# Side-chain swaps in a nanobody against a UPF0033 domain-containing protein

The target is a UPF0033 domain-containing protein.

Target sequence: MKTVELDATGLKCPLPVLKARKALKGLAPGDRLDIRATDPGSPADIRAFCETFGHSLEASEPESGVFLFQILKG

Starting nanobody, numbered sequentially rather than by an antibody scheme: EVQLVESGGGLVQPGGSLRLSCAASGYVSSIPFDGWYRQAPGKGREFVAAIIFERLISYADSVKGRFTISRDNSKNTVYLQMNSLRAEDTAVYYCAAIDEDDLDYMYWGQGTQVTVSS

In silico complex, binder last:
């Protein structure tokens, strides 16, 4: 299992979810992607993406305005 | 190199319908994002609708239930069906796309004018 980190802070929709998908393409099932984002639309975009493509998601907001998405590749 | 050409704009009465088309050429690989944006005089460009990964569809709140985005892959064309048009929908409409080979660059068309006026 490996974990890749991706900084998408400052990027606006649709960039965080596009970059997340690209990073996940390089991973194997069971690997993890931790992505940070600041666009308010990212939680909905990332959640819909994970549900549609079969990944597990844990979302949090460790700082005000900064979202953390911990994605387990399915 | 990706080129986008919009068509289908025009003058229409409130409550009317138009269908915009965005023909694309020069794609090198898959296109993970197809979108429509619009810009009214004196305002910034705003999001209208998008198809992401050919499956996830999103709309701005102001157009939900009235506009429908779709794609015909055989013609490499994206459509925006606009129903129940209102004066506040008046704008230049731009199609946009992101090529998977460069996610940091958005391609834009030249725009098509939609005017809703009685």

Every structure and binding outcome described here is computed, not measured.

## 1. Phe53Met + Leu103Asn

With Phe53Met + Leu103Asn, the nanobody is predicted to bind more loosely than the starting sequence, which remains the parent. Its CDR2 Phe53 normally sits against target Val17, Leu18, Arg21, Phe49 and Phe53, while its CDR3 Leu103 lies along target Leu18, Lys19 and Lys22. The variant cannot be placed reliably, so lost hydrophobic packing at either site is only a plausible explanation.

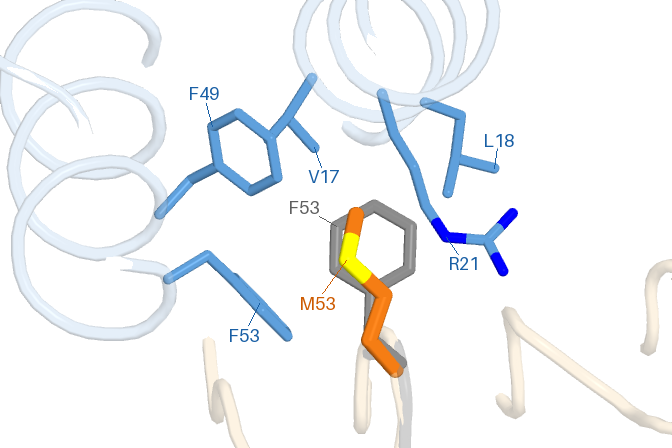
Binder Phe53Met, with the old side chain gray and the new one orange, beside target Val17, Leu18, Arg21, Phe49 and Phe53 in blue. Each close-up shows one of several predicted models, with close polar atoms joined by dashes; the text counts only contacts that most of the models share.

## 2. Phe33Pro + Phe53Tyr + Ile98Arg + Asp104Asn

In the Phe33Pro + Phe53Tyr + Ile98Arg + Asp104Asn variant, the modelled hold on the target is far weaker. These swaps take a ring away from target Pro14, add a hydroxyl at a largely nonpolar contact, put a charge where isoleucine meets target Pro14 and Leu18, and neutralize the partner of target Lys19. Any could hurt, and no dependable structure emerges to separate them.

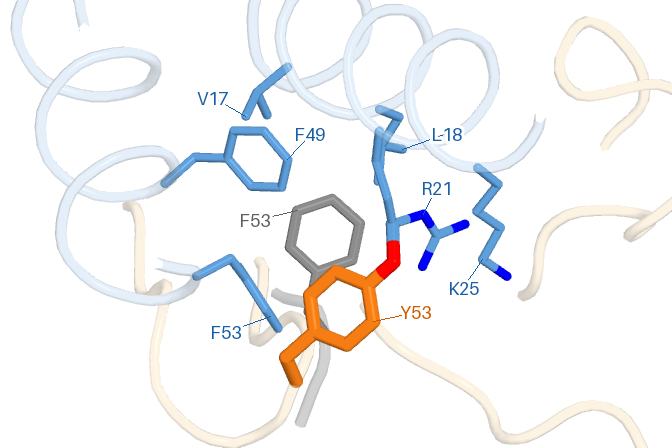
Binder Phe53Tyr with target Val17, Leu18, Arg21, Lys25, Phe49 and Phe53.

## 3. Phe33Tyr + Arg55Lys

Put simply, Phe33Tyr + Arg55Lys is predicted to make the binder stick more tightly, and both swaps enter the parent sequence. In CDR1, Tyr33 rests on target Pro14 as phenylalanine did, a familiar pairing of aromatic ring and proline. In CDR2, Lys55 takes over arginine's contacts with target Thr52 and Phe53. With the partners unchanged, the contacts do not explain the gain.

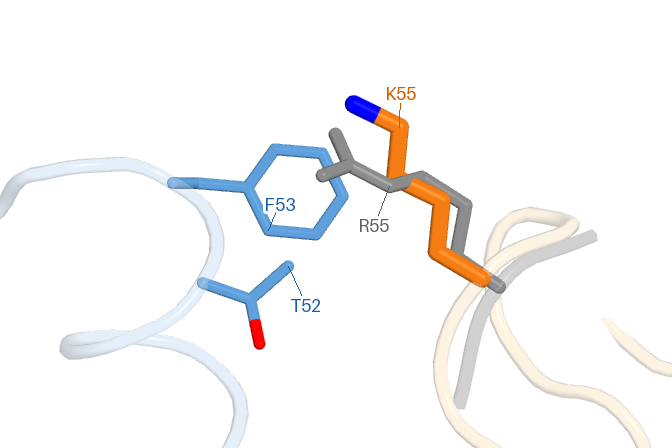
Binder Arg55Lys beside target Thr52 and Phe53.

## 4. Phe53Ile + Leu56Glu

The model estimates that Phe53Ile + Leu56Glu diminishes binding. Binder Ile53 keeps the ring's partners, but CDR2 position 56 gives up its packing against target Ala48, Phe49 and Thr52 and brings a carboxylate near target Asp45. Nearby, binder Ile52 gains target Pro14 and binder Lys55 loses target Phe53. Repulsion and lost packing could account for the decline, though the isoleucine may contribute too.

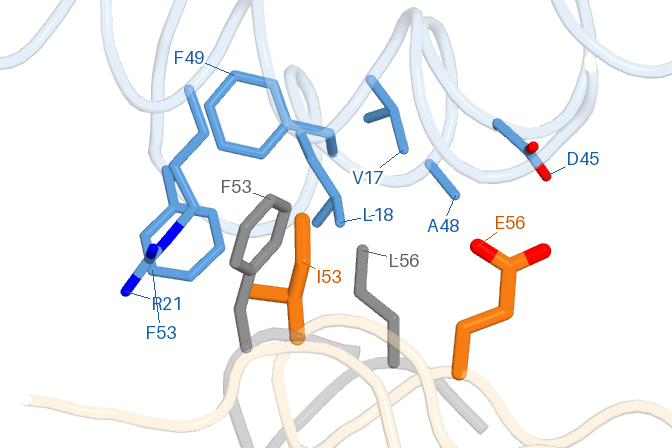
Binder Phe53Ile + Leu56Glu with target Val17, Leu18, Arg21, Asp45, Ala48, Phe49 and Phe53.

## 5. Leu103Trp + Asp104Trp

As for Leu103Trp + Asp104Trp, this binder is expected to bind far more loosely than the parent sequence. Bulky indoles replace both the leucine lying on target Leu18, Lys19 and Lys22 and the aspartate paired with target Lys19. Crowding against that helix and loss of the salt bridge are reasonable suspects, but the complex is too uncertain to tell.

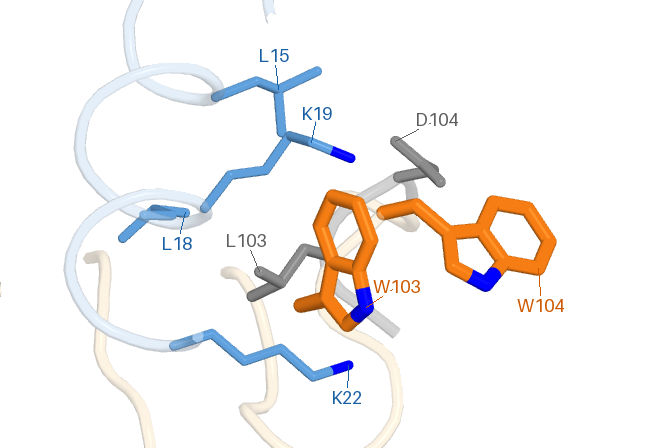
Binder Leu103Trp + Asp104Trp with target Leu15, Leu18, Lys19 and Lys22.

## 6. Phe53Leu + Ser58Lys

In the Phe53Leu + Ser58Lys variant, the computed hold is far stronger, and this becomes the parent sequence. Binder Ser58 has no steady partner, whereas Lys58 reaches from CDR2 to target Cys13 and forms a salt bridge with target Asp45. Binder Leu53 lets go of target Val17 but keeps Leu18, Arg21, Phe49 and Phe53, and binder Ile52 settles onto target Pro14. The new charge pair is an attractive explanation, although a better fit of the smaller leucine could matter as well.

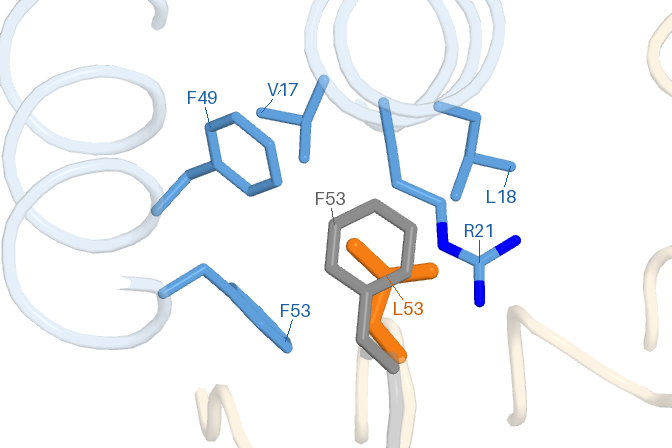
Binder Phe53Leu among target Val17, Leu18, Arg21, Phe49 and Phe53.

## 7. Pro32Ser + Tyr33Met + Leu53Tyr + Leu56Phe

Pro32Ser + Tyr33Met + Leu53Tyr + Leu56Phe makes the binder stick far less tightly in the prediction. Its Ser32 only grazes target Leu18, where proline packed, though its Met33 reaches both Pro14 and Leu18. Binder Tyr53 loses target Phe49 and Phe53, and binder Phe56 trades target Thr52 and Phe53 for Val17. Other contacts move too, with binder Phe47 meeting target Cys13 and binder Ile98 leaving Pro14, which suggests that the whole interface sits differently.

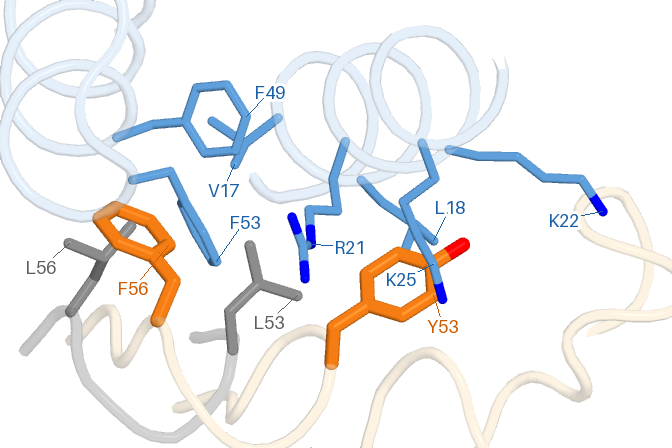
Binder Leu56Phe + Leu53Tyr with target Val17, Leu18, Arg21, Lys22, Lys25, Phe49 and Phe53.

## 8. Tyr33His + Leu53Thr + Leu103Phe + Asp104Tyr

By the model's estimate, Tyr33His + Leu53Thr + Leu103Phe + Asp104Tyr greatly diminishes binding. Smaller, more polar residues replace the tyrosine on target Pro14 and the leucine between the target's helices. In CDR3, rings replace the leucine on target Leu18 and the acid paired with target Lys19. No trustworthy arrangement results, so the damage cannot be apportioned.

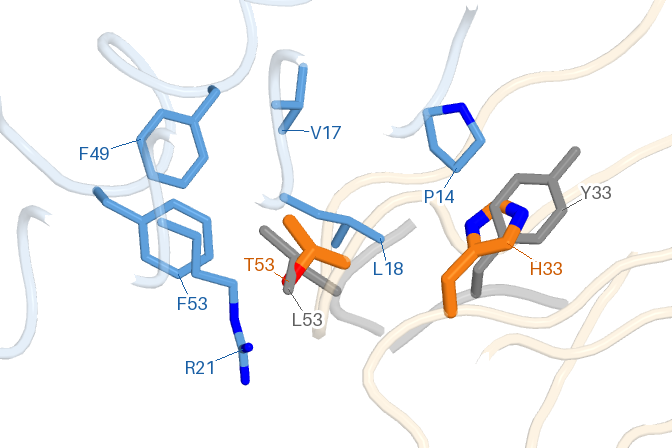
Binder Leu53Thr + Tyr33His with target Pro14, Val17, Leu18, Arg21, Phe49 and Phe53.

## 9. Ser30Gly + Asp34Val + Lys55Pro + Glu100Asp

With Ser30Gly + Asp34Val + Lys55Pro + Glu100Asp, predicted binding is far looser. Neither CDR1 position, 30 or 34, steadily touches the target before or after. Binder Pro55 keeps target Thr52 but loses Phe53. In CDR3, Glu100 bridges to target Arg21 and Lys25, while the shorter Asp100 here pairs only with Arg21. These losses may matter, as may the effects of glycine and proline on loop shape.

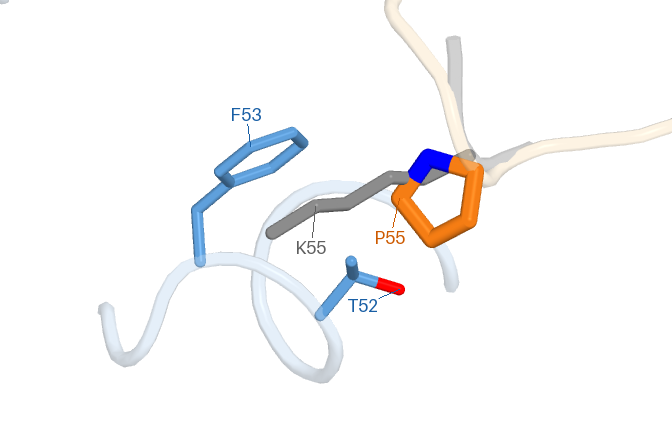
Binder Lys55Pro beside target Thr52 and Phe53.

## 10. Pro32Leu + Ile52Val + Lys55Tyr + Leu56Trp

In the Pro32Leu + Ile52Val + Lys55Tyr + Leu56Trp variant, the expected hold is much weaker. Binder Trp56 leaves leucine's site on target Ala48, Phe49, Thr52 and Phe53 for Ala44 and Asp45, perhaps because it is too large to fit. Binder Val52 merely brushes target Pro14, Val17 and Leu18, and binder Leu53 loses target Phe53. Binder Leu32 adds target Arg21 and binder Tyr55 keeps lysine's partners, evidently without compensating.

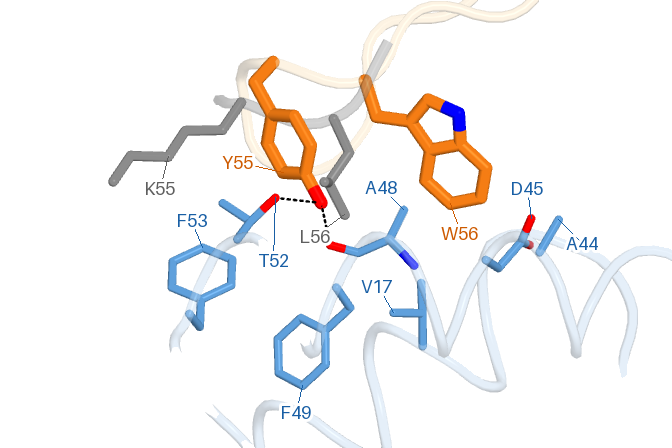
Binder Leu56Trp + Lys55Tyr with target Val17, Ala44, Asp45, Ala48, Phe49, Thr52 and Phe53.

## 11. Pro32Val + Ile57Leu + Tyr105Lys + Met106Trp

Put simply, Pro32Val + Ile57Leu + Tyr105Lys + Met106Trp makes the modelled binder stick more tightly, and all four swaps join the parent sequence. In CDR3, Trp106 reaches target Pro14, where methionine had no lasting contact. Binder Val32 stays on target Leu18, while binder positions 57 and 105 remain without steady partners. Extra aromatic packing on the proline may help, though it is not tested alone. The gain comes despite binder Asp104 losing its salt bridge to target Lys19.

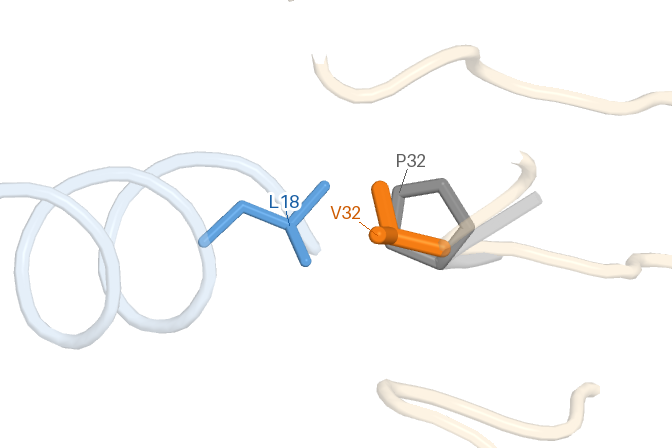
Binder Pro32Val beside target Leu18.

## 12. Leu53Tyr + Lys55Ile + Leu56Lys + Leu103Phe

The model estimates that Leu53Tyr + Lys55Ile + Leu56Lys + Leu103Phe sharply diminishes binding. CDR2 appears to slide: its Tyr53 only skims target Arg21, its Ile55 moves to target Val17, Ala48 and Phe49, and its Lys56 leaves the nonpolar patch to pair with target Asp45. Binder Glu54 gains a bridge to target Arg21, and binder Phe103 spreads over target Leu15, Leu18, Lys19 and Lys22. These additions seem a poor exchange for the CDR2 leucines' packing.

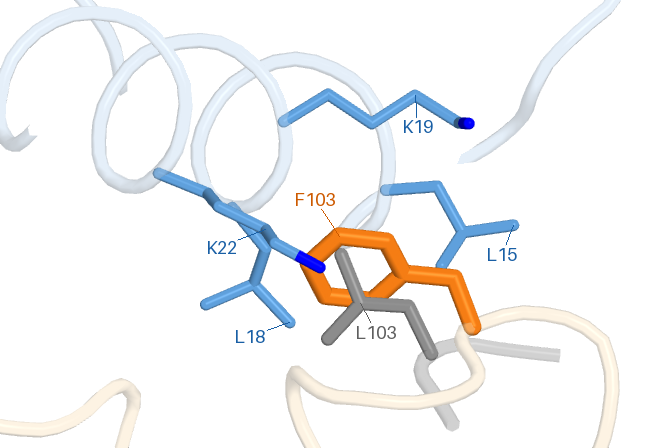
Binder Leu103Phe with target Leu15, Leu18, Lys19 and Lys22.

## 13. Tyr33Val + Leu53Glu + Lys55Tyr + Ile98Met

Given Tyr33Val + Leu53Glu + Lys55Tyr + Ile98Met, the nanobody is predicted to bind far more loosely. Binder position 53 normally lies against target Leu18, Arg21, Phe49 and Phe53, where burying a carboxylate could be costly despite the arginine. The other swaps alter residues resting on target Pro14, Leu18, Thr52 and Phe53. Without a reliable placement, the cause stays open.

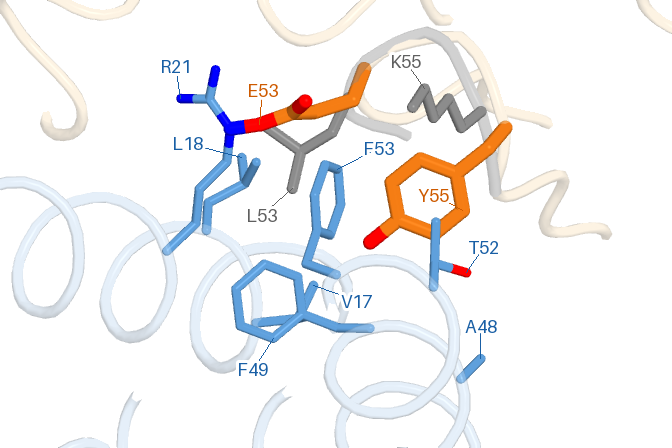
Binder Leu53Glu + Lys55Tyr with target Val17, Leu18, Arg21, Ala48, Phe49, Thr52 and Phe53.

## 14. Asp34Val + Leu56Ile

In the Asp34Val + Leu56Ile variant, the computed hold is about unchanged, and the parent sequence stays. Binder position 34 has no steady target contact either way. Binder Ile56 loses target Phe53 but still covers Ala48, Phe49 and Thr52, suggesting that this patch accepts another aliphatic side chain of the same size.

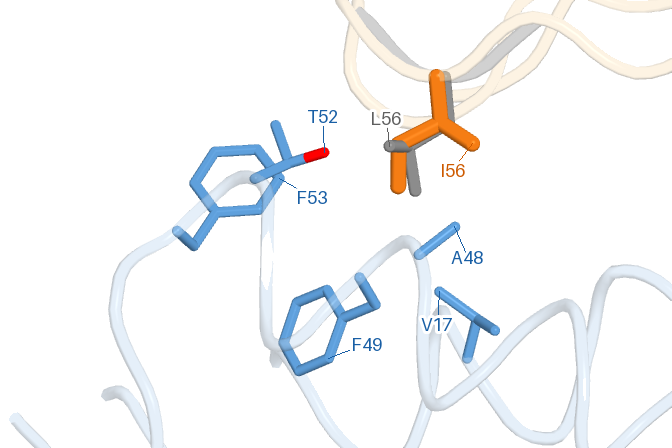
Binder Leu56Ile with target Val17, Ala48, Phe49, Thr52 and Phe53.

## 15. Lys55Arg + Glu100Asp

Lys55Arg + Glu100Asp is expected to leave the binder sticking much as before, and neither swap is kept. Both preserve charge. Binder Arg55 lies on target Thr52 and Phe53 as lysine does. Unlike in variant 9, binder Asp100 keeps the bridges to both target Arg21 and Lys25, and it adds a backbone hydrogen bond to target Lys22. The shorter acid can apparently serve here.

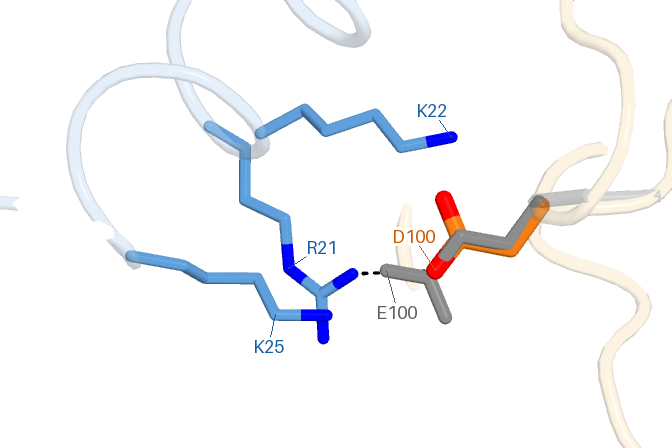
Binder Glu100Asp beside target Arg21, Lys22 and Lys25.

## 16. Tyr33Val + Lys55Arg

By the model's estimate, Tyr33Val + Lys55Arg greatly diminishes binding. The contacts alone do not show why: binder Val33 touches target Pro14 and even adds Leu18, while binder Arg55 retains target Thr52 and Phe53. Since arginine is tolerated in variant 15, albeit with a different companion swap, suspicion falls on losing the ring at 33, whose flat face may suit proline better.

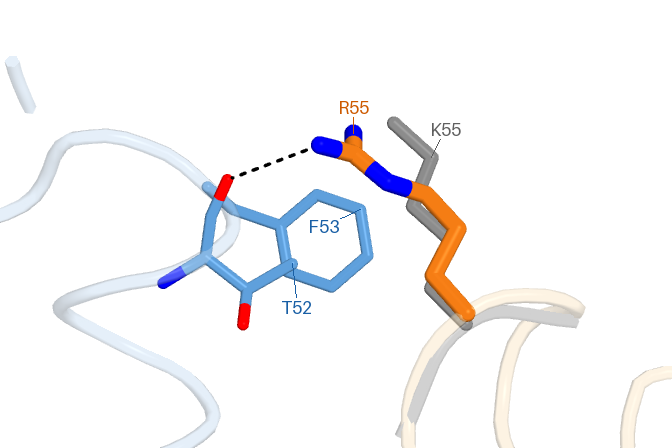
Binder Lys55Arg beside target Thr52 and Phe53.

## 17. Lys55Pro + Leu56Ile

With Lys55Pro + Leu56Ile, the nanobody is predicted to bind far more loosely. Both positions lose target Phe53, leaving binder Pro55 on target Thr52 and binder Ile56 on target Ala48, Phe49 and Thr52. Isoleucine is tolerated in variant 14, whereas proline also accompanies the large decline in variant 9. A likely inference is that proline's short reach or constrained backbone suits this loop poorly.

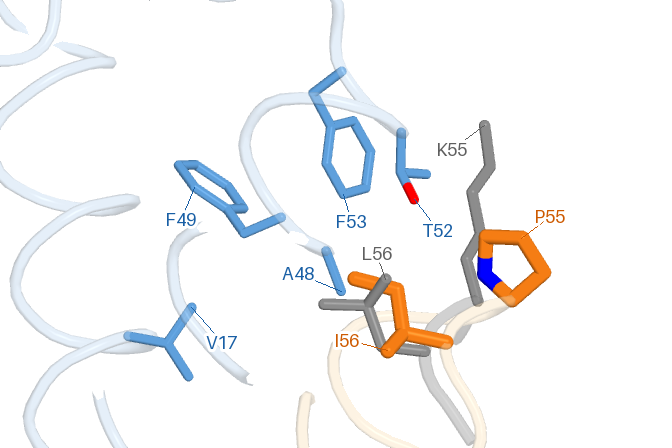
Binder Leu56Ile + Lys55Pro with target Val17, Ala48, Phe49, Thr52 and Phe53.

## The resulting design

The best design is variant 11, predicted to bind far better than the start, with a confidently modelled interface. It carries Pro32Val + Phe33Tyr + Phe53Leu + Arg55Lys + Ile57Leu + Ser58Lys + Tyr105Lys + Met106Trp.

Final sequence: EVQLVESGGGLVQPGGSLRLSCAASGYVSSIVYDGWYRQAPGKGREFVAAIILEKLLKYADSVKGRFTISRDNSKNTVYLQMNSLRAEDTAVYYCAAIDEDDLDKWYWGQGTQVTVSS

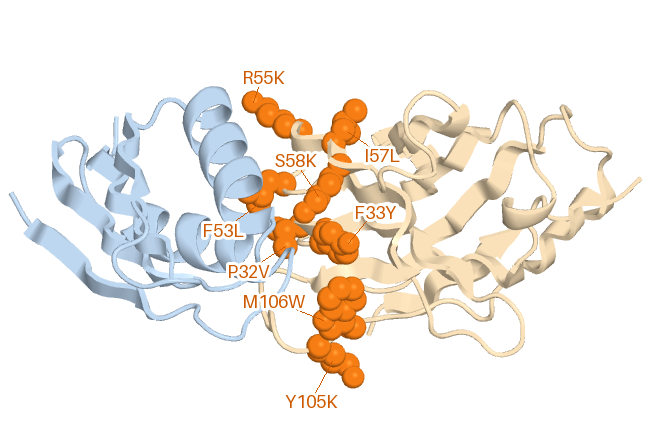
The whole final complex, with the target pale blue, the binder pale orange and side chains that differ from the start as orange spheres.

## What this target wants from a binder

The predictions favor medium-sized aliphatic side chains at the center of the interface: binder Leu53 against target Leu18, Arg21, Phe49 and Phe53, and leucine or isoleucine at binder 56 against target Ala48, Phe49 and Thr52. Beside them, a long lysine or arginine at binder 55 covers target Thr52 and Phe53.

Around target Pro14, they favor binder aromatics at 33 and 106, supported by Ile52 and Ile98. Binder Val32, Ile98 and Leu103 supply nonpolar cover for target Leu18. The preferred charges are complementary, with binder Lys58 facing target Asp45 and an acid at binder 100 facing target Arg21 and Lys25. The bridge to target Lys19 appears dispensable.

The predictions disfavor variants with proline at binder 55, polar or acidic residues at 53, large rings or charges at 56, bulky aromatics at 103 and 104, or loss of the phenylalanine or tyrosine ring at 33. These swaps all come in combinations, so each preference is an inference. Across the variants, new contacts do not appear to pay when they come at the expense of CDR2's hydrophobic packing.